Scientist: What is the target, and where does the binder sit?

Colleague: It is a DUF3892 domain-containing protein from Kocuria, possibly just one domain of it. The site takes in its N-terminal stretch, a helix and nearby loops. Every structure and binding outcome here is computed rather than measured.

Scientist: The target sequence is: MTDQRPVTGVRTDPLGNIVALCNPAEVWSPRSTTRIIRDIESGVHLYYVPGSSGQLRVRVVSAGCEKRLWAAPEDTVCNNLHDLPSV

The starting design, a 90-residue minibinder, is: MARVLRTQRRYIRQAKKLKKAGKKKEAEALFEKMVSFTHQNMQKAKNDLRAARAKAAKGSKAGAKEAAETVAFMKKIERLMDKFLDVYFQ

Predicted structure:
Amino acid sequence: MTDQRPVTGVRTDPLGNIVALCNPAEVWSPRSTTRIIRDIESGVHLYYVPGSSGQLRVRVVSAGCEKRLWAAPEDTVCNNLHDLPSV
Amino acid sequence: MARVLRTQRRYIRQAKKLKKAGKKKEAEALFEKMVSFTHQNMQKAKNDLRAARAKAAKGSKAGAKEAAETVAFMKKIERLMDKFLDVYFQ
């Protein structure tokens, strides 16, 4: 059994950038994007967004020198993390 | 519960020593050991929490106390894993 962490909310800064992922039912929550990026890249934890159509895995994407968290169905351009409620 | 945290702290000290000595292969083996140990004990704690919450739902005060203690323990496990990762990826 892999250590998979369901994500149900986000925290954003004033510019709308996601700075933490959240799930109030989970002991790890809230957790900064910096730590989550390390979790994913090291393989220590997996994160996903639950949904009726299936789970969207949170992944790390690079834009220039910056890394961001991204959850989107294959072949889409919208980051579904922004659809989650702010907590 | 104290035994798990003592082991994690020992691994953190070992990681510091191995990193300082430049022993990359030994540090990598320790990383895998710490991750496996932490995940196994976190899974057991999750099972204990589920059981404690089931007892609390039936009105058990002991169950409610066990649930709170288990949550605190899980938070400590998480914090020590983060400290290990801070050392290892430094």
């Amino acid at each position: 059994m892999t250590d998979q962490r369901p994500v149900t909310g986000v925290r954003t800064d004033p510019l709308g950038n996601i700075v933490a992922l959240c799930n109030p039912a989970e002991v790890w929550s809230p957790r900064s994007t910096t730590r989550i990026i390390r979790d994913i890249e090291s393989g220590v934890h997996l994160y996903y967004v639950p949904g009726s159509s299936g789970q969207l895995r949170v992944r790390v994407v690079s834009a220039g020198c910056e890394k961001r968290l991204w959850a989107a169905p294959e072949d889409t351009v919208c980051n579904n993390l922004h659809d989650l409620p702010s907590v | 519960m104290a035994r798990v945290l003592r082991t994690q702290r020992r691994y953190i000290r070992q990681a510091k020593k191995l990193k300082k000595a430049g022993k990359k292969k030994e540090a990598e083996a320790l990383f895998e050991k710490m991750v496996s140990f932490t995940h196994q004990n976190m899974q057991k704690a999750k099972n204990d929490l589920r059981a404690a919450r089931a007892k609390a739902a039936k009105g058990s005060k002991a169950g409610a106390k066990e649930a709170a203690e288990t949550v605190a323990f899980m938070k400590k496990i998480e914090r020590l894993m983060d400290k290990f990762l801070d050392v290892y990826f430094q």

On the binder's third helix, D82 forms a salt bridge with target R31 and rests against R35, while D86 pairs with target R35 and R38. How does D82E/D86I compare with the start?

Colleague: It is predicted to underperform badly, with no reliable placement on the target. Removing one carboxylate and lengthening the other side chain probably disrupts pairing with the arginines, though the effects can't be separated here.

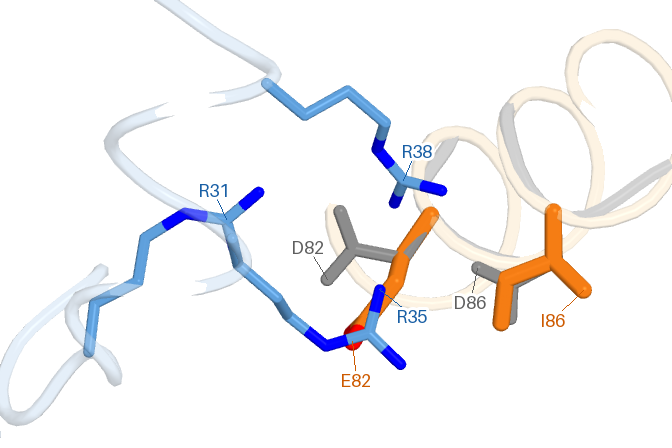
D82E/D86I overlaid on the earlier pose, with old side chains gray, new ones orange, and target R31, R35 and R38 blue. Dashes in these pictures mark polar contacts in a single prediction; only those that persist from model to model count as bonds in the text.

Scientist: Binder H39, on the second helix, lies against target V44 and hydrogen-bonds to its backbone. Does binding survive H39F intact?

Colleague: No, predicted binding weakens, and the binder's position becomes uncertain. Phenylalanine cannot make that hydrogen bond, and its rigid ring may fit too poorly to compensate.

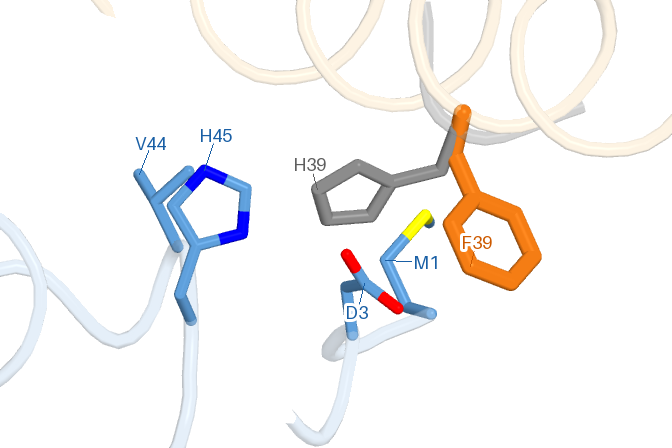
H39F beside target M1, D3, V44 and H45.

Scientist: On the binder's third helix, V71 grazes target V27 and K75 leans on it. Does V71A/K75F bind more tightly or more loosely than the start?

Colleague: More loosely, according to the prediction, and no dependable arrangement emerges. Alanine offers less nonpolar surface, and phenylalanine may not follow V27 as flexible lysine does, but either could be responsible.

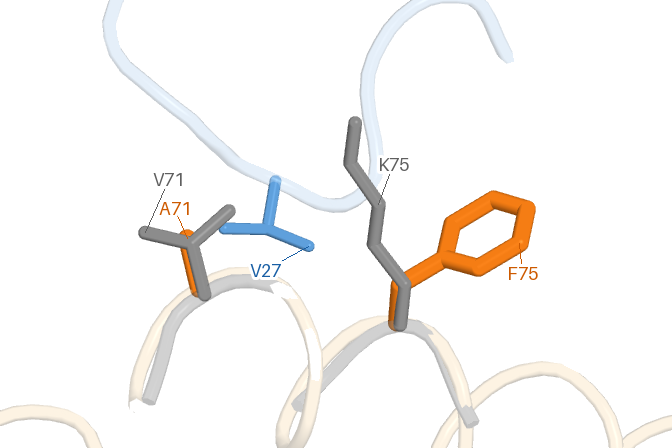
V71A/K75F near target V27.

Scientist: Along that helix, M74 touches target V27, E78 forms salt bridges with target R5 and R31, and L85 sits against target R38 and V44. Is the binder worse after M74Q/E78D/L85I?

Colleague: Yes, it is expected to bind worse. Q74 and I85 keep the same partners, but D78 pairs only with R5, plausibly because aspartate is too short to reach R31 as well. Binder D82 also loses its packing against target R35 and lies near the like charge of target D39.

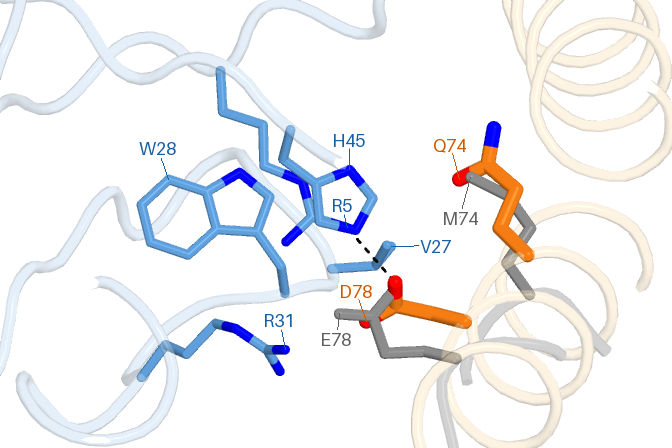
E78D and M74Q with target R5, V27, W28, R31 and H45.

Scientist: Binder E78 pairs with target R5 and R31, and binder D82 contacts R31 and R35. Is it true that E78N/D82L would impair recognition?

Colleague: True, predicted recognition suffers severely, leaving no trustworthy model of the complex. Both substitutions remove a negative charge, which probably leaves this arginine cluster short of partners.

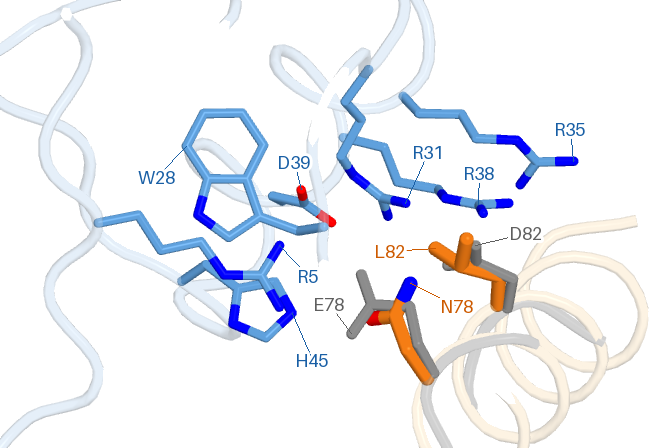
E78N/D82L overlaid on the earlier pose, near target R5, R31, R35 and R38.

Scientist: How does H39L/V71F compare with the start? It replaces the histidine bonded to target V44's backbone and the valine skimming target V27.

Colleague: It probably matches the start in predicted binding, so it isn't kept. L39 only brushes target D3 and H45, while F71 settles against V27. Added packing might offset the lost hydrogen bond.

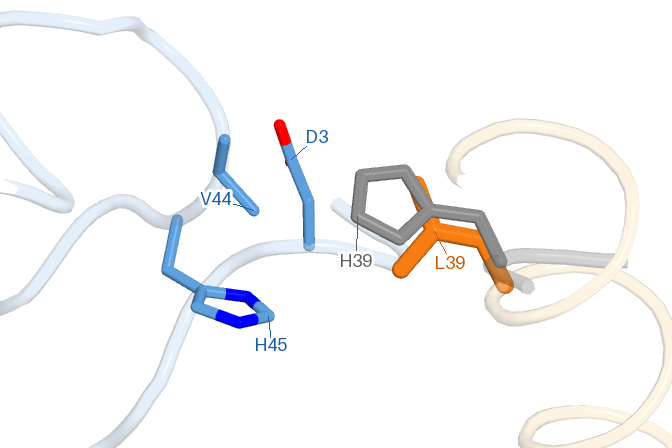
H39L with target D3, V44 and H45.

Scientist: E78D/D82N shortens the binder acid facing target R5 and R31 and neutralizes the one facing R31 and R35. Does binding survive intact?

Colleague: No, computed binding weakens sharply, and the new contacts can't be assigned. Even these conservative changes seem to sacrifice reach or charge that the arginines need.

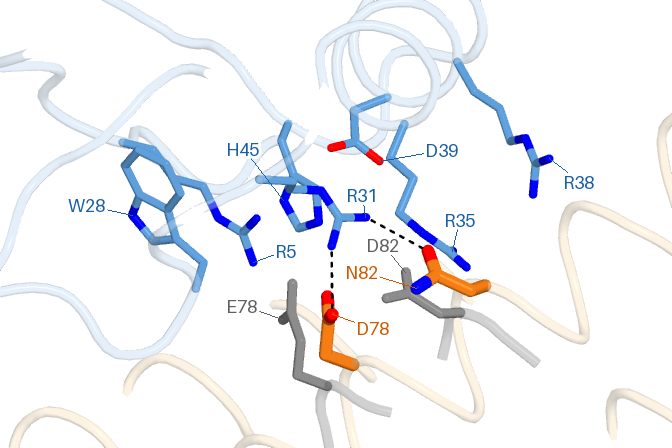
E78D/D82N among target R5, R31, R35 and R38.

Scientist: In the binder's third helix, M81 lightly touches target V44, D82 meets target R31 and R35, and F89 lies against target R38 and S42. Is M81Y/D82P/F89Y tighter or looser?

Colleague: Much looser in the prediction, with no convincing bound arrangement. Proline removes the charge and tends to break helices, making it a likely contributor, although the tyrosines aren't tested separately.

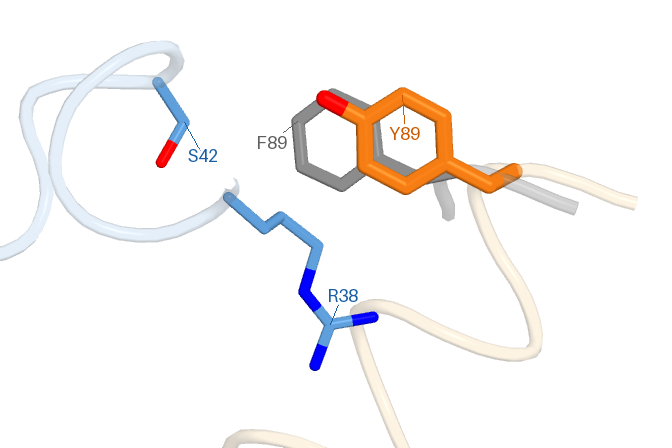
F89Y overlaid on the earlier pose, beside target R38 and S42.

Scientist: Binder Y11, in the first helix, and Q43, in the second, make no consistent contact with the target. Is Y11R/Q43H a worse binder than the start?

Colleague: No, it is predicted to bind better and becomes the best design so far. H43 now rests against target M1, while R11 still has no regular partner on the target. The added contact may help, but so might an indirect effect of R11. Both substitutions carry forward.

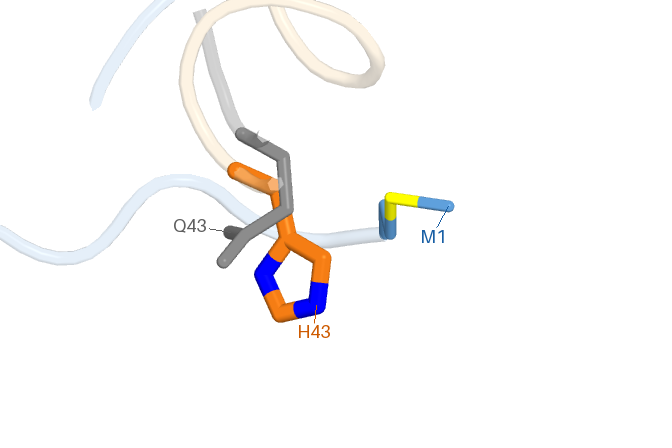
Q43H next to target M1.

Scientist: In this design, L85 touches target V44 and has a backbone hydrogen bond with target R38, while D86 pairs with R35 and R38. L85K/D86Q would impair recognition: true?

Colleague: True, modelled recognition falls far below the best design so far, without a credible pose. Adding a positive charge and removing a negative one beside arginines is probably unfavorable.

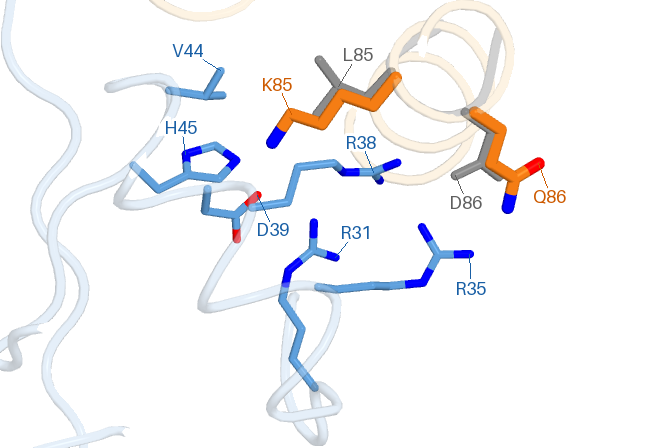
L85K/D86Q overlaid on the earlier pose, near target R35, R38 and V44.

Scientist: Then evaluate D86Q alone, replacing just the binder acid that bridges target R35 and R38.

Colleague: It is predicted to underperform by a wide margin, and its placement is unresolved. Glutamine can hydrogen-bond but cannot form salt bridges, so this step suggests that the charge at position 86 matters in its own right.

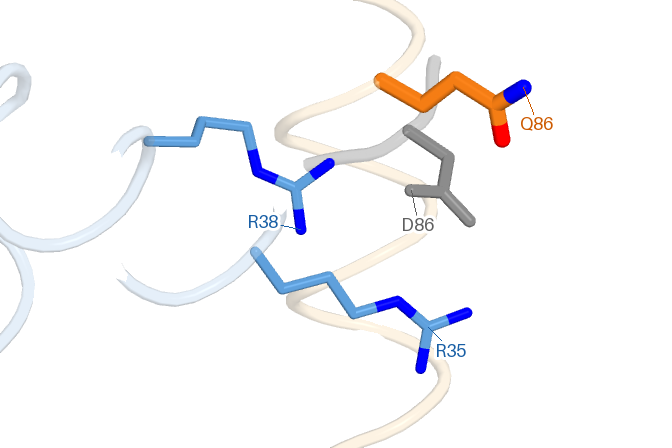
D86Q facing target R35 and R38.

Scientist: On the binder's second helix, Q40 grazes target M1 and K46 forms a salt bridge with target D3. Binder M81 skims target V44. Does binding survive Q40E/K46Y/M81V intact?

Colleague: No, it is expected to weaken. Y46 hydrogen-bonds to target E26 instead, E40 has no lasting contact, and V81 still only skims V44. Binder F31 and V71 gain packing against target S42 and V27 respectively, but binder H43 leaves M1. The gains apparently don't cover the losses.

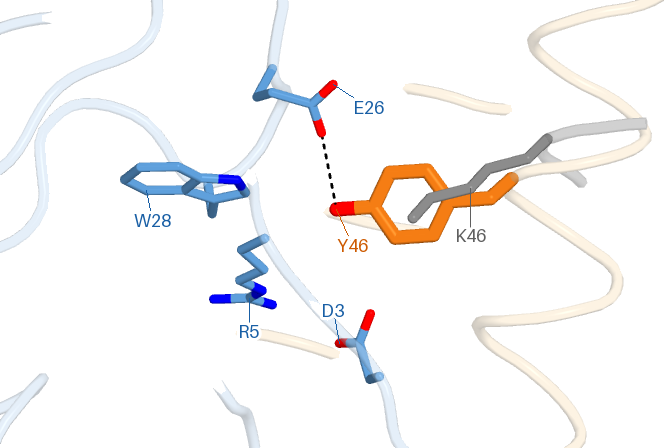
K46Y with target D3, R5, E26 and W28.

Scientist: Binder F89 lies against target R38 and S42. Does F89H bind more tightly or more loosely than the best design so far?

Colleague: More tightly, by prediction, so it carries forward. H89 stays against R38 and hydrogen-bonds to S42, suggesting that a polar ring suits this spot. Binder V71 and M81 settle onto target V27 and V44 respectively, and binder D82 gains a backbone hydrogen bond with R38. Meanwhile, binder H43 loses target M1, and K46 its salt bridge to target D3.

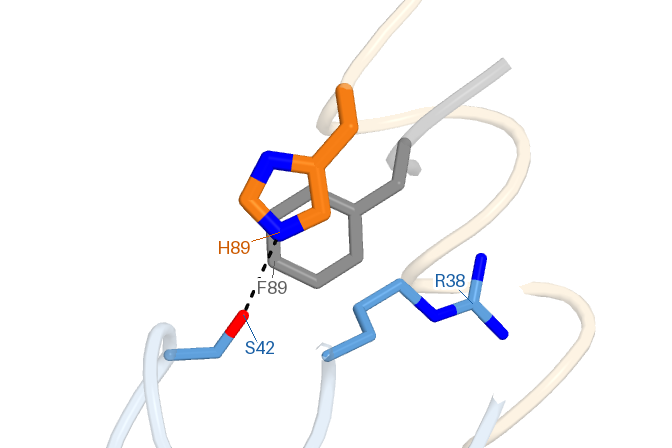
F89H beside target R38 and S42.

Scientist: Binder F31, on the second helix, now contacts target S42 and V44, and binder M81 also presses on V44. Is the binder worse after F31R/M81F?

Colleague: Yes, its computed binding is far worse. R31 hydrogen-bonds to the backbone of S42, and F81 stays against V44. Binder H39 gains packing on V44 and K46 regains target D3, but H89 loses its bond to S42. That loss, or removing the F31 ring from V44, may contribute, though the contacts hardly explain so large a drop.

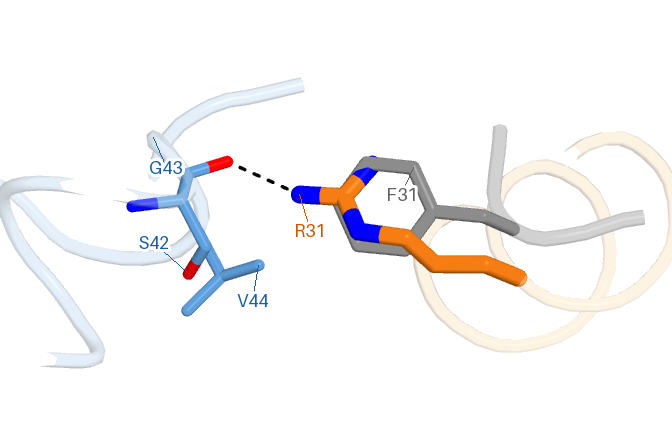
F31R near target S42, G43 and V44.

Scientist: M81F by itself, replacing the methionine against target V44, would impair recognition. True?

Colleague: True, predicted recognition is greatly impaired, and no reliable complex emerges. With these neighboring residues, a rigid ring may not fit where flexible methionine does.

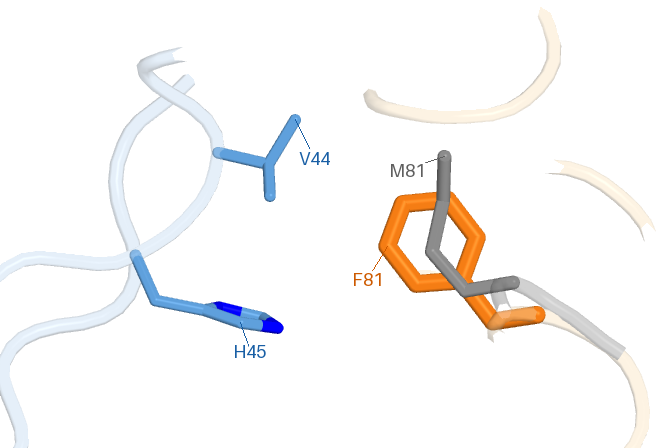
M81F beside target V44 and H45.

Scientist: Evaluate F31R/H39I/M81F against the best design so far. There, binder F31 touches target S42 and V44, H39 touches target D3 and bonds to V44's backbone, and M81 rests on V44.

Colleague: It is predicted to outperform that design, and all three substitutions are kept. I39 lies against target M1 and V44, F81 contacts V44, and binder R31 just brushes S42. Binder V35 and T38 also close on V44, and H43 returns to M1. However, L85 leaves V44, and H89 loses its R38 packing and S42 bond.

Only H39I distinguishes this from F31R/M81F, so it accounts for the reversal in this background. Branched, nonpolar isoleucine may let the second helix pack around V44 in a way that accommodates F81. Whether it would help alone is unknown.

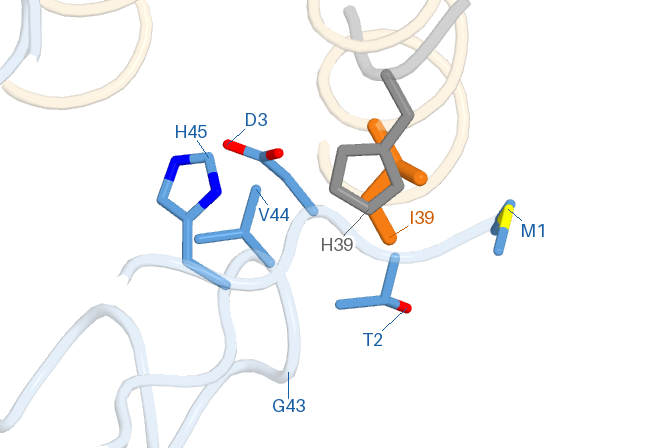
H39I with target M1, D3, V44 and H45.

Scientist: Binder V71 rests on target V27. Binder E78 pairs with target R5 and R31 and hydrogen-bonds to H45, close to the like charge of D39. Binder D86 bridges target R35 and R38. Does binding survive V71E/E78W/D86N intact?

Colleague: No, predicted binding weakens drastically, and the binder can't be placed with confidence. Losing acids that face arginines, adding a bulky ring and putting a charge beside nonpolar V27 could all contribute.

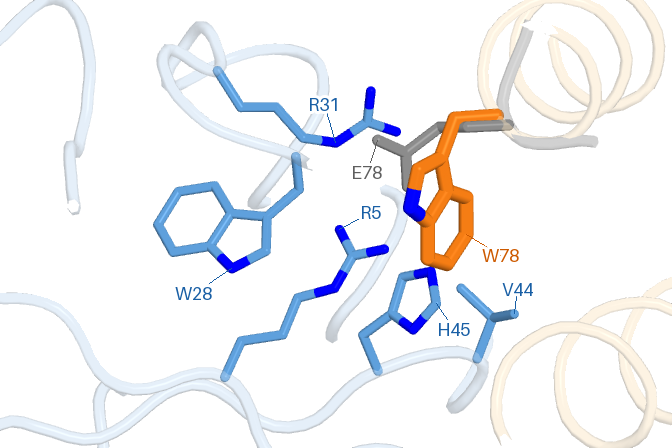
E78W overlaid on the earlier pose, near target R5, W28, R31, V44 and H45.

Scientist: Which design is best overall?

Colleague: The one carrying Y11R/F31R/H39I/Q43H/M81F/F89H. It is predicted to bind far better than the start, with a confidently modelled interface. Its sequence is: MARVLRTQRRRIRQAKKLKKAGKKKEAEALREKMVSFTIQNMHKAKNDLRAARAKAAKGSKAGAKEAAETVAFMKKIERLFDKFLDVYHQ

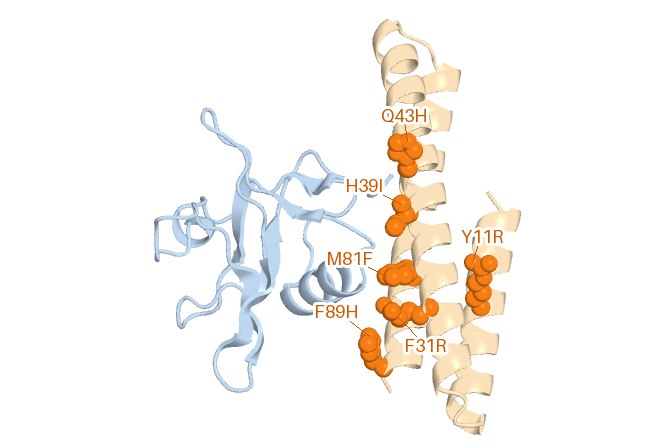
The whole final complex, with the target pale blue, the binder pale orange, and side chains that differ from the start as orange spheres.

Scientist: What does this target want from a binder?

Colleague: The predictions favor glutamate at binder position 78 and aspartates at 82 and 86, facing target R5, R31, R35 and R38. They also favor largely nonpolar packing around target V44, supplied by binder V35, T38, I39 and F81.

Around that core, binder V71, M74 and K75 cover target V27, I39 and H43 meet target M1, L85 leans on target R38, and positive K46 pairs with target D3. Histidine is favored over phenylalanine at 89 where they are compared, although its contacts don't persist in the final design.

The predictions argue against neutralizing or resizing those acids, and against proline in the third helix or lysine beside the arginines, though most of that evidence comes from combined substitutions. Residues around V44 are best chosen together, since phenylalanine at binder position 81 is favored only in the design that also carries I39 and R31.